# Editing a minibinder against a fungal LysM protein

A protein surface that mixes exposed aromatic rings, charged side chains and loop backbone poses a chemical problem. A binder gains by covering the greasy parts, but every polar group it strips of water needs a new partner. Here a 69-residue minibinder faces such a surface on a LysM domain-containing protein from Auriculariales.

Target sequence: MSLSLLTLALALYGTGAAAMPTSLTKRQDDQACIDSIPPGPDQDTVNKIYLKAIDMGASLVVMQATLETCMQETRCNNISCGDQDSVGAFQQRPSMGWGTVEQIMDVSYSAGKFIEQAIPLAASNPGLSADGIAQGVQRAEAGNLYAKHFDTANQLIQQAADATGVPFGSVSPSGGGGGGSPPPPPPPPPSGGGASGGCSNTYTPVPGDYCWLIANNHGISVEQFLANNPSVDAGCSNLQVGVAYCI

Starting binder: QIVTKEDMLEFLERKKAEIKKEGVTSKNFPSFAEKILKEFKKELGLSSKYELPYEVFNYFFNALYRLLQ

Predicted complex (target, then binder):
């Protein structure tokens, strides 16, 4: 029954991706998997994250946030276990909308899901540190979890550049520097939500926020909030913690 | 088990008359919504501390609000 509760149970541990706690067999298997994580990062995993970040046009602070996150979560090892239904180098949960287990275990996919959240967060909050970006995307309750990995993240960037032969910064979006010039072209539409830019006031949701609560706390209707944020669907289902929205 | 938006929609449709009978104001919507969410989790045999997928969490509050309009 423990295997079927872990792999077949609908709400508890369905096909191994269920969000329900408390299977002794799953917890025992997870602890053994977690205990087997090497003390250092996996270079192949780091290289895939690095190349994905470059492909997506990640800034230095977003690259640093990405590597701080995988170091904190798994020491940048692409593991198939974790707390609740978490898997992969970023400990993403299928039950939280990150993807299927198969998708998340693809390092380029899971890095992409992190980075697609991180880019608009950083753009809406230009002074946010790499730790602040990681905290916002991963929805961490405790501060400073990621900052301890900052020096390691910088070393990994250099190591990945060396290993892949692709220098960081050689493919950064052109014209993105802060020069006081005319505004850059609009960014591509964000996937999964976020501010479209140009709004005068923003709010970054925290855990427990939802569209009505955000709207009510800022003195606007849900309809006005949705109109201000066309990237949020009419059902509010794609609202994201750590992503700035217009209020 | 992965709880879906469809699970939540089916629940809200079945409980629609009860929910509308109680009524709610904007001042107590969060506490009312939490009560209804606990009933949903209980019906599925889930702990009250079970964290819904964010898609379902966000959908629930918006769907409940619109139901009470």
């Amino acid at each position: 029954m423990s295997l079927s509760l872990l792999t077949l149970a609908l709400a508890l541990y369905g096909t191994g991706a269920a969000a329900m706690p408390t299977s002794l067999t799953k917890r025992q298997d997870d602890q053994a998997c977690i205990d087997s994580i090497p003390p250092g990062p996996d270079q192949d995993t780091v290289n895939k994250i690095y190349l994905k970040a470059i492909d997506m046009g990640a800034s230095l602070v977003v690259m640093q946030a990405t590597l701080e996150t995988c170091m904190q979560e798994t020491r940048c090892n692409n593991i198939s276990c974790g707390d609740q239904d978490s898997v992969g180098a970023f400990q993403q949960r299928p039950s939280m909308g990150w993807g299927t287990v198969e998708q998340i275990m693809d390092v380029s996919y899971s890095a992409g899901k992190f980075i697609e959240q991180a880019i608009p967060l950083a753009a809406s909050n230009p002074g946010l540190s790499a730790d602040g970006i990681a905290q916002g995307v991963q929805r961490a309750e405790a501060g400073n979890l990621y900052a301890k990995h900052f020096d390691t993240a910088n070393q990994l960037i250099q190591q990945a550049a060396d290993a892949t032969g692709v220098p960081f910064g050689s493919v950064s979006p052109s014209g993105g520097g802060g020069g006081g010039s005319p505004p850059p072209p609009p960014p591509p539409p964000p996937s999964g939500g976020g501010a479209s830019g140009g709004c005068s006031n923003t709010y970054t949701p925290v855990p427990g926020d939802y569209c009505w609560l955000i709207a009510n706390n800022h003195g606007i209707s849900v309809e006005q909030f949705l109109a201000n944020n066309p990237s949020v669907d009419a059902g509010c289902s794609n609202l994201q913690v750590g992503v700035a929205y217009c209020i | 088990q992965i709880v879906t938006k469809e699970d939540m929609l089916e629940f809200l449709e079945r409980k629609k008359a009860e929910i509308k009978k109680e009524g709610v104001t904007s001042k107590n919507f969060p506490s009312f919504a939490e009560k209804i969410l606990k009933e949903f989790k209980k019906e599925l045999g889930l702990s009250s501390k079970y964290e819904l997928p964010y898609e379902v969490f966000n959908y629930f509050f918006n769907a409940l609000y619109r139901l009470l309009q």

Every structure and binding verdict here comes from computation, not experiment. Each candidate edits the baseline, meaning the best design so far, and its edits carry forward only if it becomes the new baseline.

## Candidate 1: p.Tyr50His

What does a smaller, more polar ring do in a binder loop?

Result: Predicted affinity is essentially unchanged. The pose shifts, but neither tyrosine nor histidine holds a lasting contact with the target.

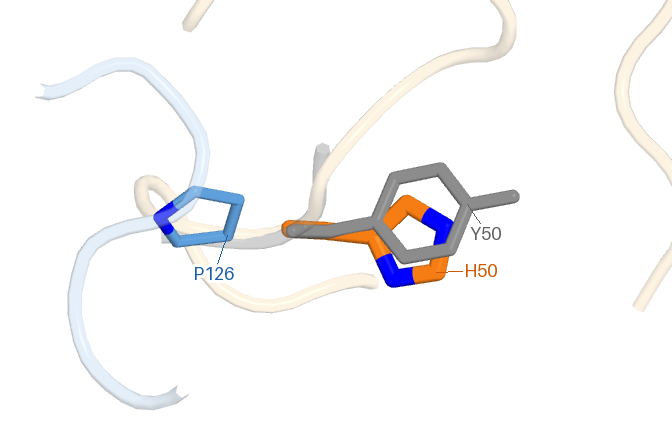
The p.Tyr50His edit with target Pro126, the old binder laid onto the new pose (old side chain gray, new orange, target residues blue). The close-ups each come from a single predicted structure, whose polar contacts are dashed; the description keeps to bonds found in a majority of the models.

## Candidate 2: p.Leu46Trp and p.Phe61Lys

How does a bulkier loop residue fare alongside a positive charge in helix 3?

Result: Predicted affinity decreases. In the baseline, binder Phe61 lies against target Tyr210, while Leu46 has no regular partner. Losing the aromatic pairing may hurt, but the candidate cannot be placed reliably and neither edit is isolated.

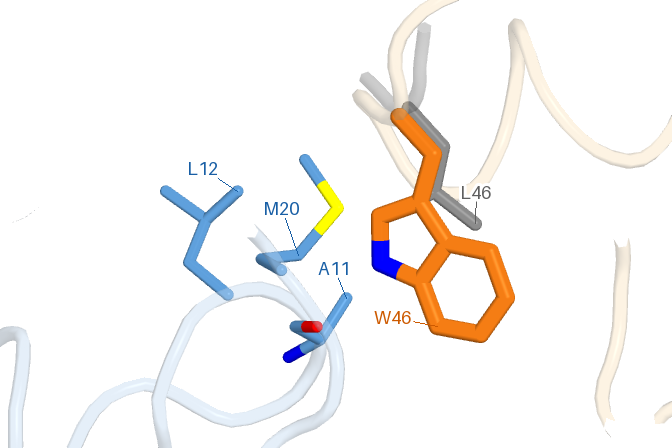
The p.Leu46Trp edit laid onto the earlier pose, with target Ala11, Leu12 and Met20.

## Candidate 3: p.Leu44Val and p.Glu55Leu

What if a helix 2 leucine shrinks and a helix 3 glutamate turns nonpolar?

Result: The calculation disfavors the pair. Binder Glu55 originally touches target Ser237, and Leu44 has no stable contact. Leucine may suit that polar neighbor less well, though no dependable pose supports the idea.

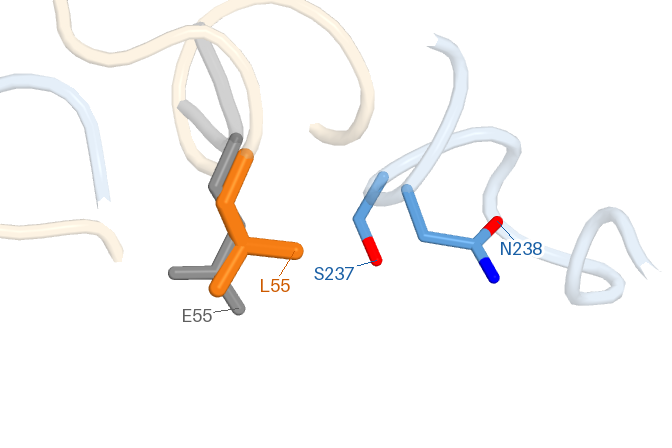
The p.Glu55Leu edit laid onto the earlier pose, with target Ser237 and Asn238.

## Candidate 4: p.Tyr54Phe and p.Glu55Leu

What follows when helix 3 gives up a hydroxyl and a charge?

Result: Predicted affinity falls. Binder Tyr54 and Glu55 meet target Val241 and Ser237 in the baseline, but their replacements' positions are uncertain. Both candidates containing Leu55 are disfavored, which casts suspicion on it without isolating it.

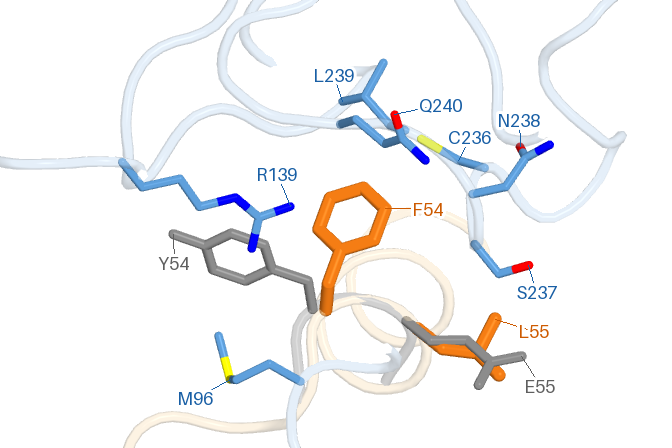
The p.Tyr54Phe and p.Glu55Leu edits laid onto the earlier pose, with target residues including Ser237, Leu239 and Gln240.

## Candidate 5: p.Asn62Thr

How does a branched alcohol compare with an amide in helix 3?

Result: Predicted affinity increases, making this the new baseline. Binder Asn62 hydrogen-bonds to the backbone of target Ala234, whereas Thr62 bonds to that of Gly235. The pose shifts: binder Tyr59 settles against Gly235, and binder Arg66 trades its salt bridge with target Glu223 for a bond to the Ala234 backbone. The compact threonine may let the helix fit this loop better.

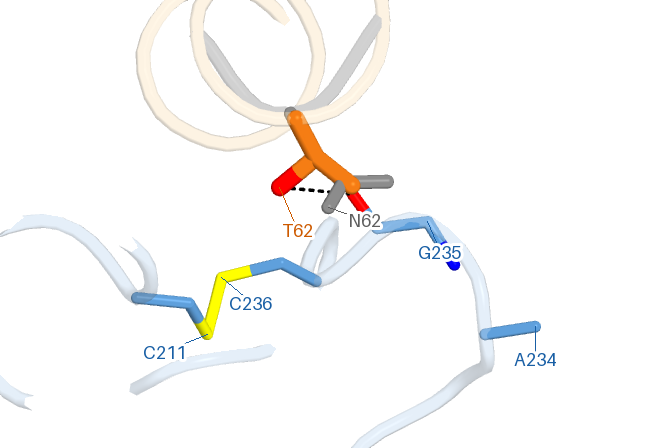
The p.Asn62Thr edit with target Ala234, Gly235 and Cys236, the old binder laid onto the new pose.

## Candidate 6: p.Tyr50His and p.Tyr54Ser

What happens when tyrosines in the loop and helix 3 both become smaller polar residues?

Result: The calculation favors the pair, and both edits join the baseline. Binder Tyr54 leans on target Val241 and bonds to its backbone. In a shifted pose, Ser54 instead hydrogen-bonds to target Gln31 and Asp35, natural partners for a hydroxyl. Binder His50 reaches target Asp83, where Tyr50 had no steady partner, and binder Gln1, Ile2 and Leu52 also gain contacts. Since histidine alone made no difference earlier, serine is the likelier driver, though the two may cooperate.

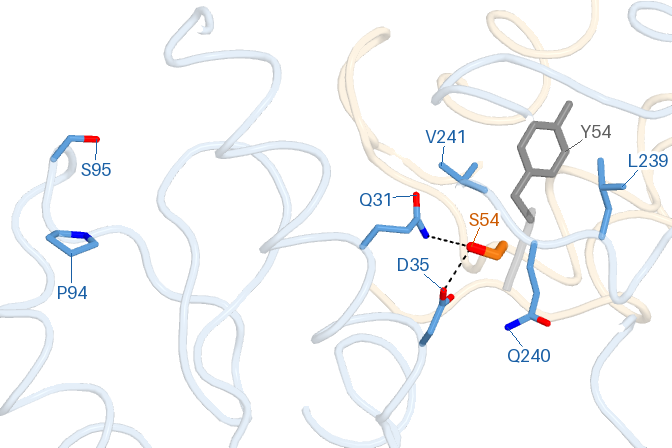
The p.Tyr54Ser edit with target residues including Gln31, Asp35 and Val241.

## Candidate 7: p.Ser26Ala and p.Phe61Tyr

What if a loop loses a hydroxyl and helix 3 gains one?

Result: Predicted affinity holds about level, so the baseline stays. Binder Tyr61 meets target Tyr210 as phenylalanine does, suggesting that either ring serves. Binder Ala26 only grazes target Trp212, which Ser26 rests against.

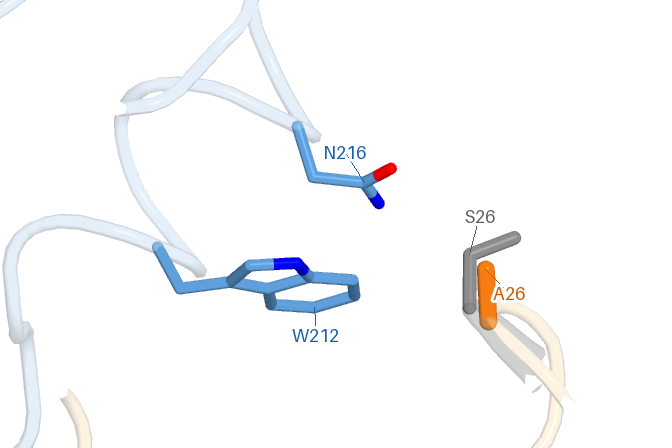
The p.Ser26Ala edit with target Trp212 and Asn216.

## Candidate 8: p.Glu43Asp and p.Pro53Ser

How do a shorter acid in helix 2 and a more flexible loop residue fare?

Result: The calculation shows no clear preference. Either acid at binder position 43 merely brushes target Ala142. Binder Ser53 loosens proline's contact with target Ile34, and Ser54 and Asn58 of the binder lose hydrogen bonds. The contacts do not explain why this costs so little.

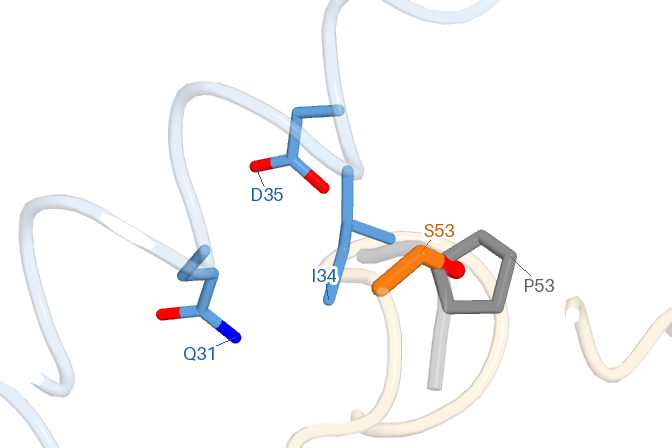
The p.Pro53Ser edit with target Gln31, Ile34 and Asp35.

## Candidate 9: p.Leu46Val and p.Ser54Tyr

What comes of trimming a loop leucine while returning tyrosine to helix 3?

Result: Predicted affinity decreases. Binder Tyr54 returns to target Val241, giving up serine's bonds to Gln31 and Asp35 as the pose shifts. Binder Val46 loses leucine's faint touch on target Asp83. The lost bonds seem the likelier cause.

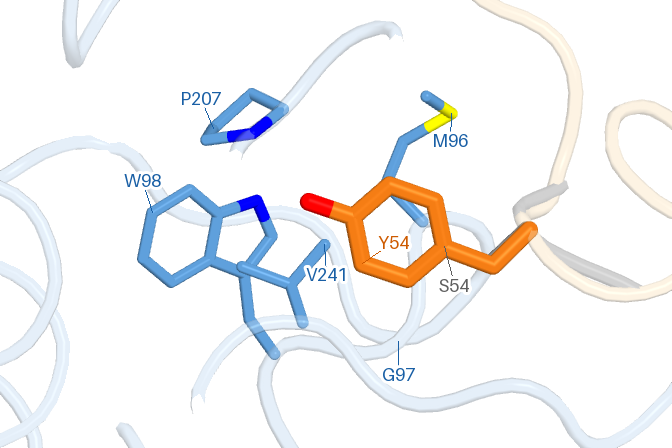
The p.Ser54Tyr edit with target Met96, Trp98 and Val241, the old binder laid onto the new pose.

## Candidate 10: p.Ser54Lys and p.Phe61Ile

How does helix 3 respond to a long cation and a branched aliphatic residue?

Result: The calculation strongly disfavors the pair. The binder adopts a different pose, with Ile61 still against target Tyr210 but Lys54 only skimming target Leu239 and Val241. Lysine might seem a match for target Asp35, yet it may be too long to fit where serine does.

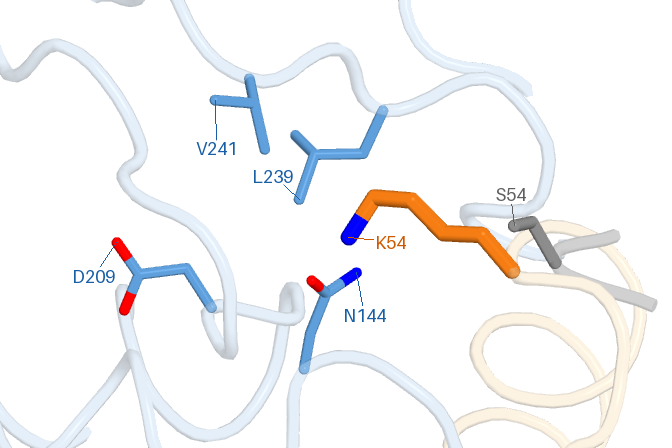
The p.Ser54Lys edit with target Asp209, Leu239 and Val241, the old binder laid onto the new pose.

## Candidate 11: p.Ser47His and p.Phe61Ala

What if the loop gains a ring and helix 3 loses one?

Result: Predicted affinity drops. Binder His47 keeps the backbone bond to target Asp83 and the contact with Gln84, but lacks serine's side-chain bond to Asp83. Binder Ala61 still touches target Tyr210, with much less surface to offer. Either edit could be responsible.

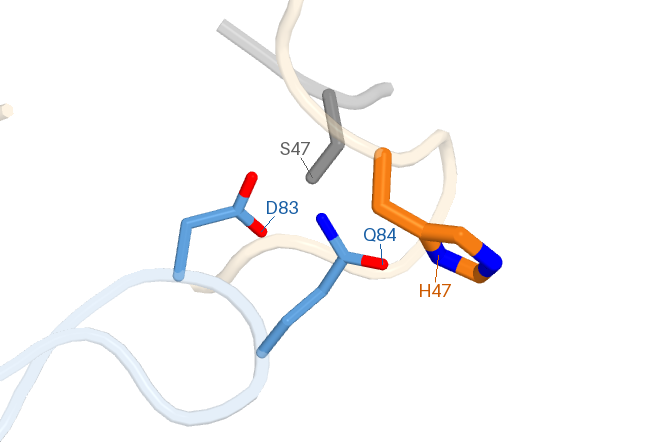
The p.Ser47His edit with target Asp83 and Gln84.

## Candidate 12: p.Ser26Ala and p.Leu52Val

What does slightly shrinking two loop residues do?

Result: Predicted affinity increases sharply, and this becomes the baseline. Locally, little changes: binder position 26 still rests on target Trp212, and the backbone at 52 still bonds to target Gln31. Elsewhere, binder Ile2 moves from target Thr74 to Ile34, binder Thr4 meets target Arg75, and binder Asp7 bonds to target Gln72. The edits may seat the binder's N-terminus better. Ala26 brought no gain alongside Tyr61, hinting at a role for valine, but neither edit is tested alone.

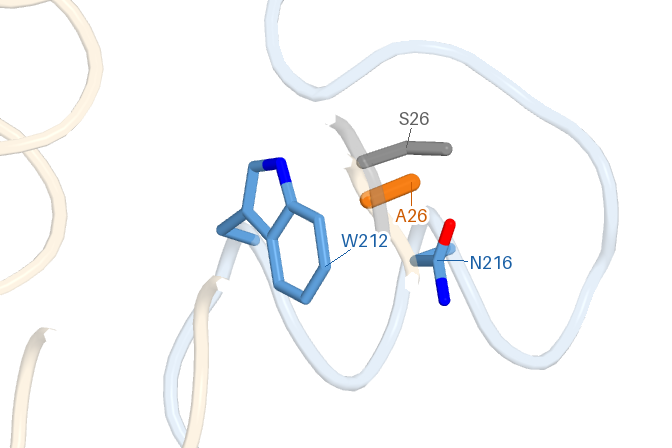
The p.Ser26Ala edit with target Trp212 and Asn216.

## Candidate 13: p.Thr62Gln

How does a long amide compare with threonine in helix 3?

Result: The edit is disfavored by the calculation. Binder Gln62 keeps the contact with target Gly235 and adds Cys236, but binder Asp7 loses its bond to target Gln72, and binder Glu51 its packing against target Arg27. The extra length may disturb the fit farther away.

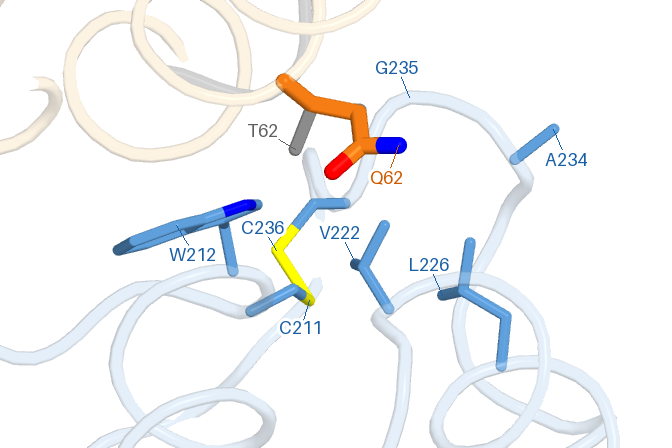
The p.Thr62Gln edit with target residues including Ala234, Gly235 and Cys236.

## Candidate 14: p.Arg66Phe

What happens when an aromatic ring replaces arginine late in helix 3?

Result: Predicted affinity decreases steeply. Binder Arg66 bonds to the backbone of target Ala234. Phenylalanine's ring cannot, and it sits against target Glu223, probably a poor match for a nonpolar group. The salt bridge from binder Glu10 to target Lys148 also disappears, as do hydrogen bonds from binder Lys5 and Asp7.

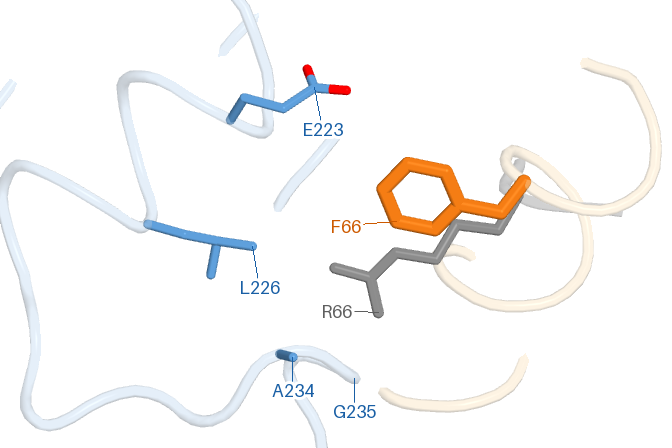
The p.Arg66Phe edit with target Glu223, Leu226, Ala234 and Gly235.

## Candidate 15: p.Pro53Asp

How does an acid fare in place of the loop proline?

Result: The calculation heavily disfavors it. Binder Pro53 nestles against target Ile34, while Asp53 finds no lasting partner. The pose shifts, and binder Gln1 loses its bonds to target Gln72 and Glu73. Serine was tolerated here in candidate 8, so the trouble may be negative charge near target Ile34 and Asp35 more than the loss of proline.

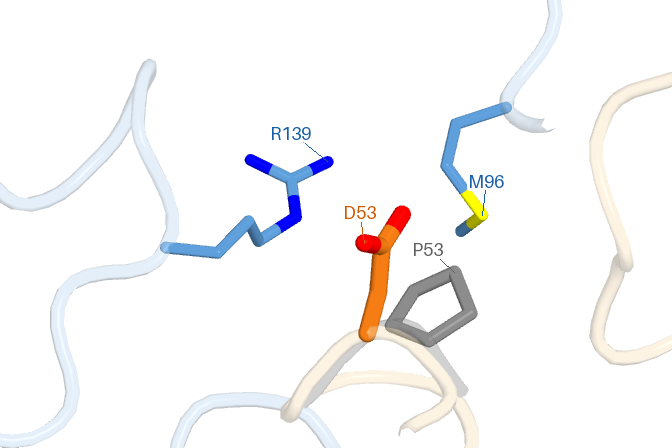
The p.Pro53Asp edit with target Met96 and Arg139, the old binder laid onto the new pose.

## The final design

Candidate 12 is the best overall, with predicted affinity far above the start. It carries p.Ser26Ala, p.Tyr50His, p.Leu52Val, p.Tyr54Ser and p.Asn62Thr.

Final binder: QIVTKEDMLEFLERKKAEIKKEGVTAKNFPSFAEKILKEFKKELGLSSKHEVPSEVFNYFFTALYRLLQ

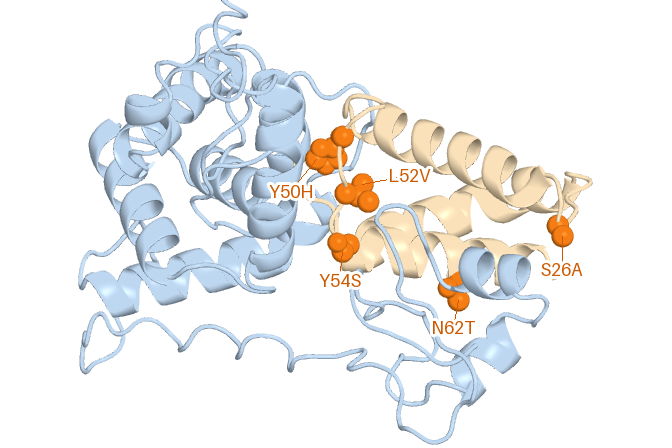
The final complex, with the target pale blue, the binder pale orange and side chains that differ from the start as orange spheres.

## What this target wants

The predictions favor a binder whose helix 3 meets rings with rings: Phe57 and Phe61 on target Tyr210, and Tyr65 on target Trp212, which binder Ala26, Phe29 and Pro30 also cover. Tyrosine appears acceptable at 61, while lysine, isoleucine and alanine occur there only in disfavored pairs.

The favored polar residues are compact at binder positions 47, 54 and 62: serine for target Asp83, serine for Asp35 and threonine against Gly235. Binder Arg66 supplies a donor for the Ala234 backbone. In the best model, binder His50, Val52 and Pro53 meet target Asp83, Gln31 and Ile34, and the binder's N-terminus bonds to target Gln72 and Glu73.

The calculations argue against aspartate at binder position 53, glutamine at 62 and phenylalanine at 66. Less certainly, because the edits came in pairs, they also discourage bulky residues at 54 and leucine at 55.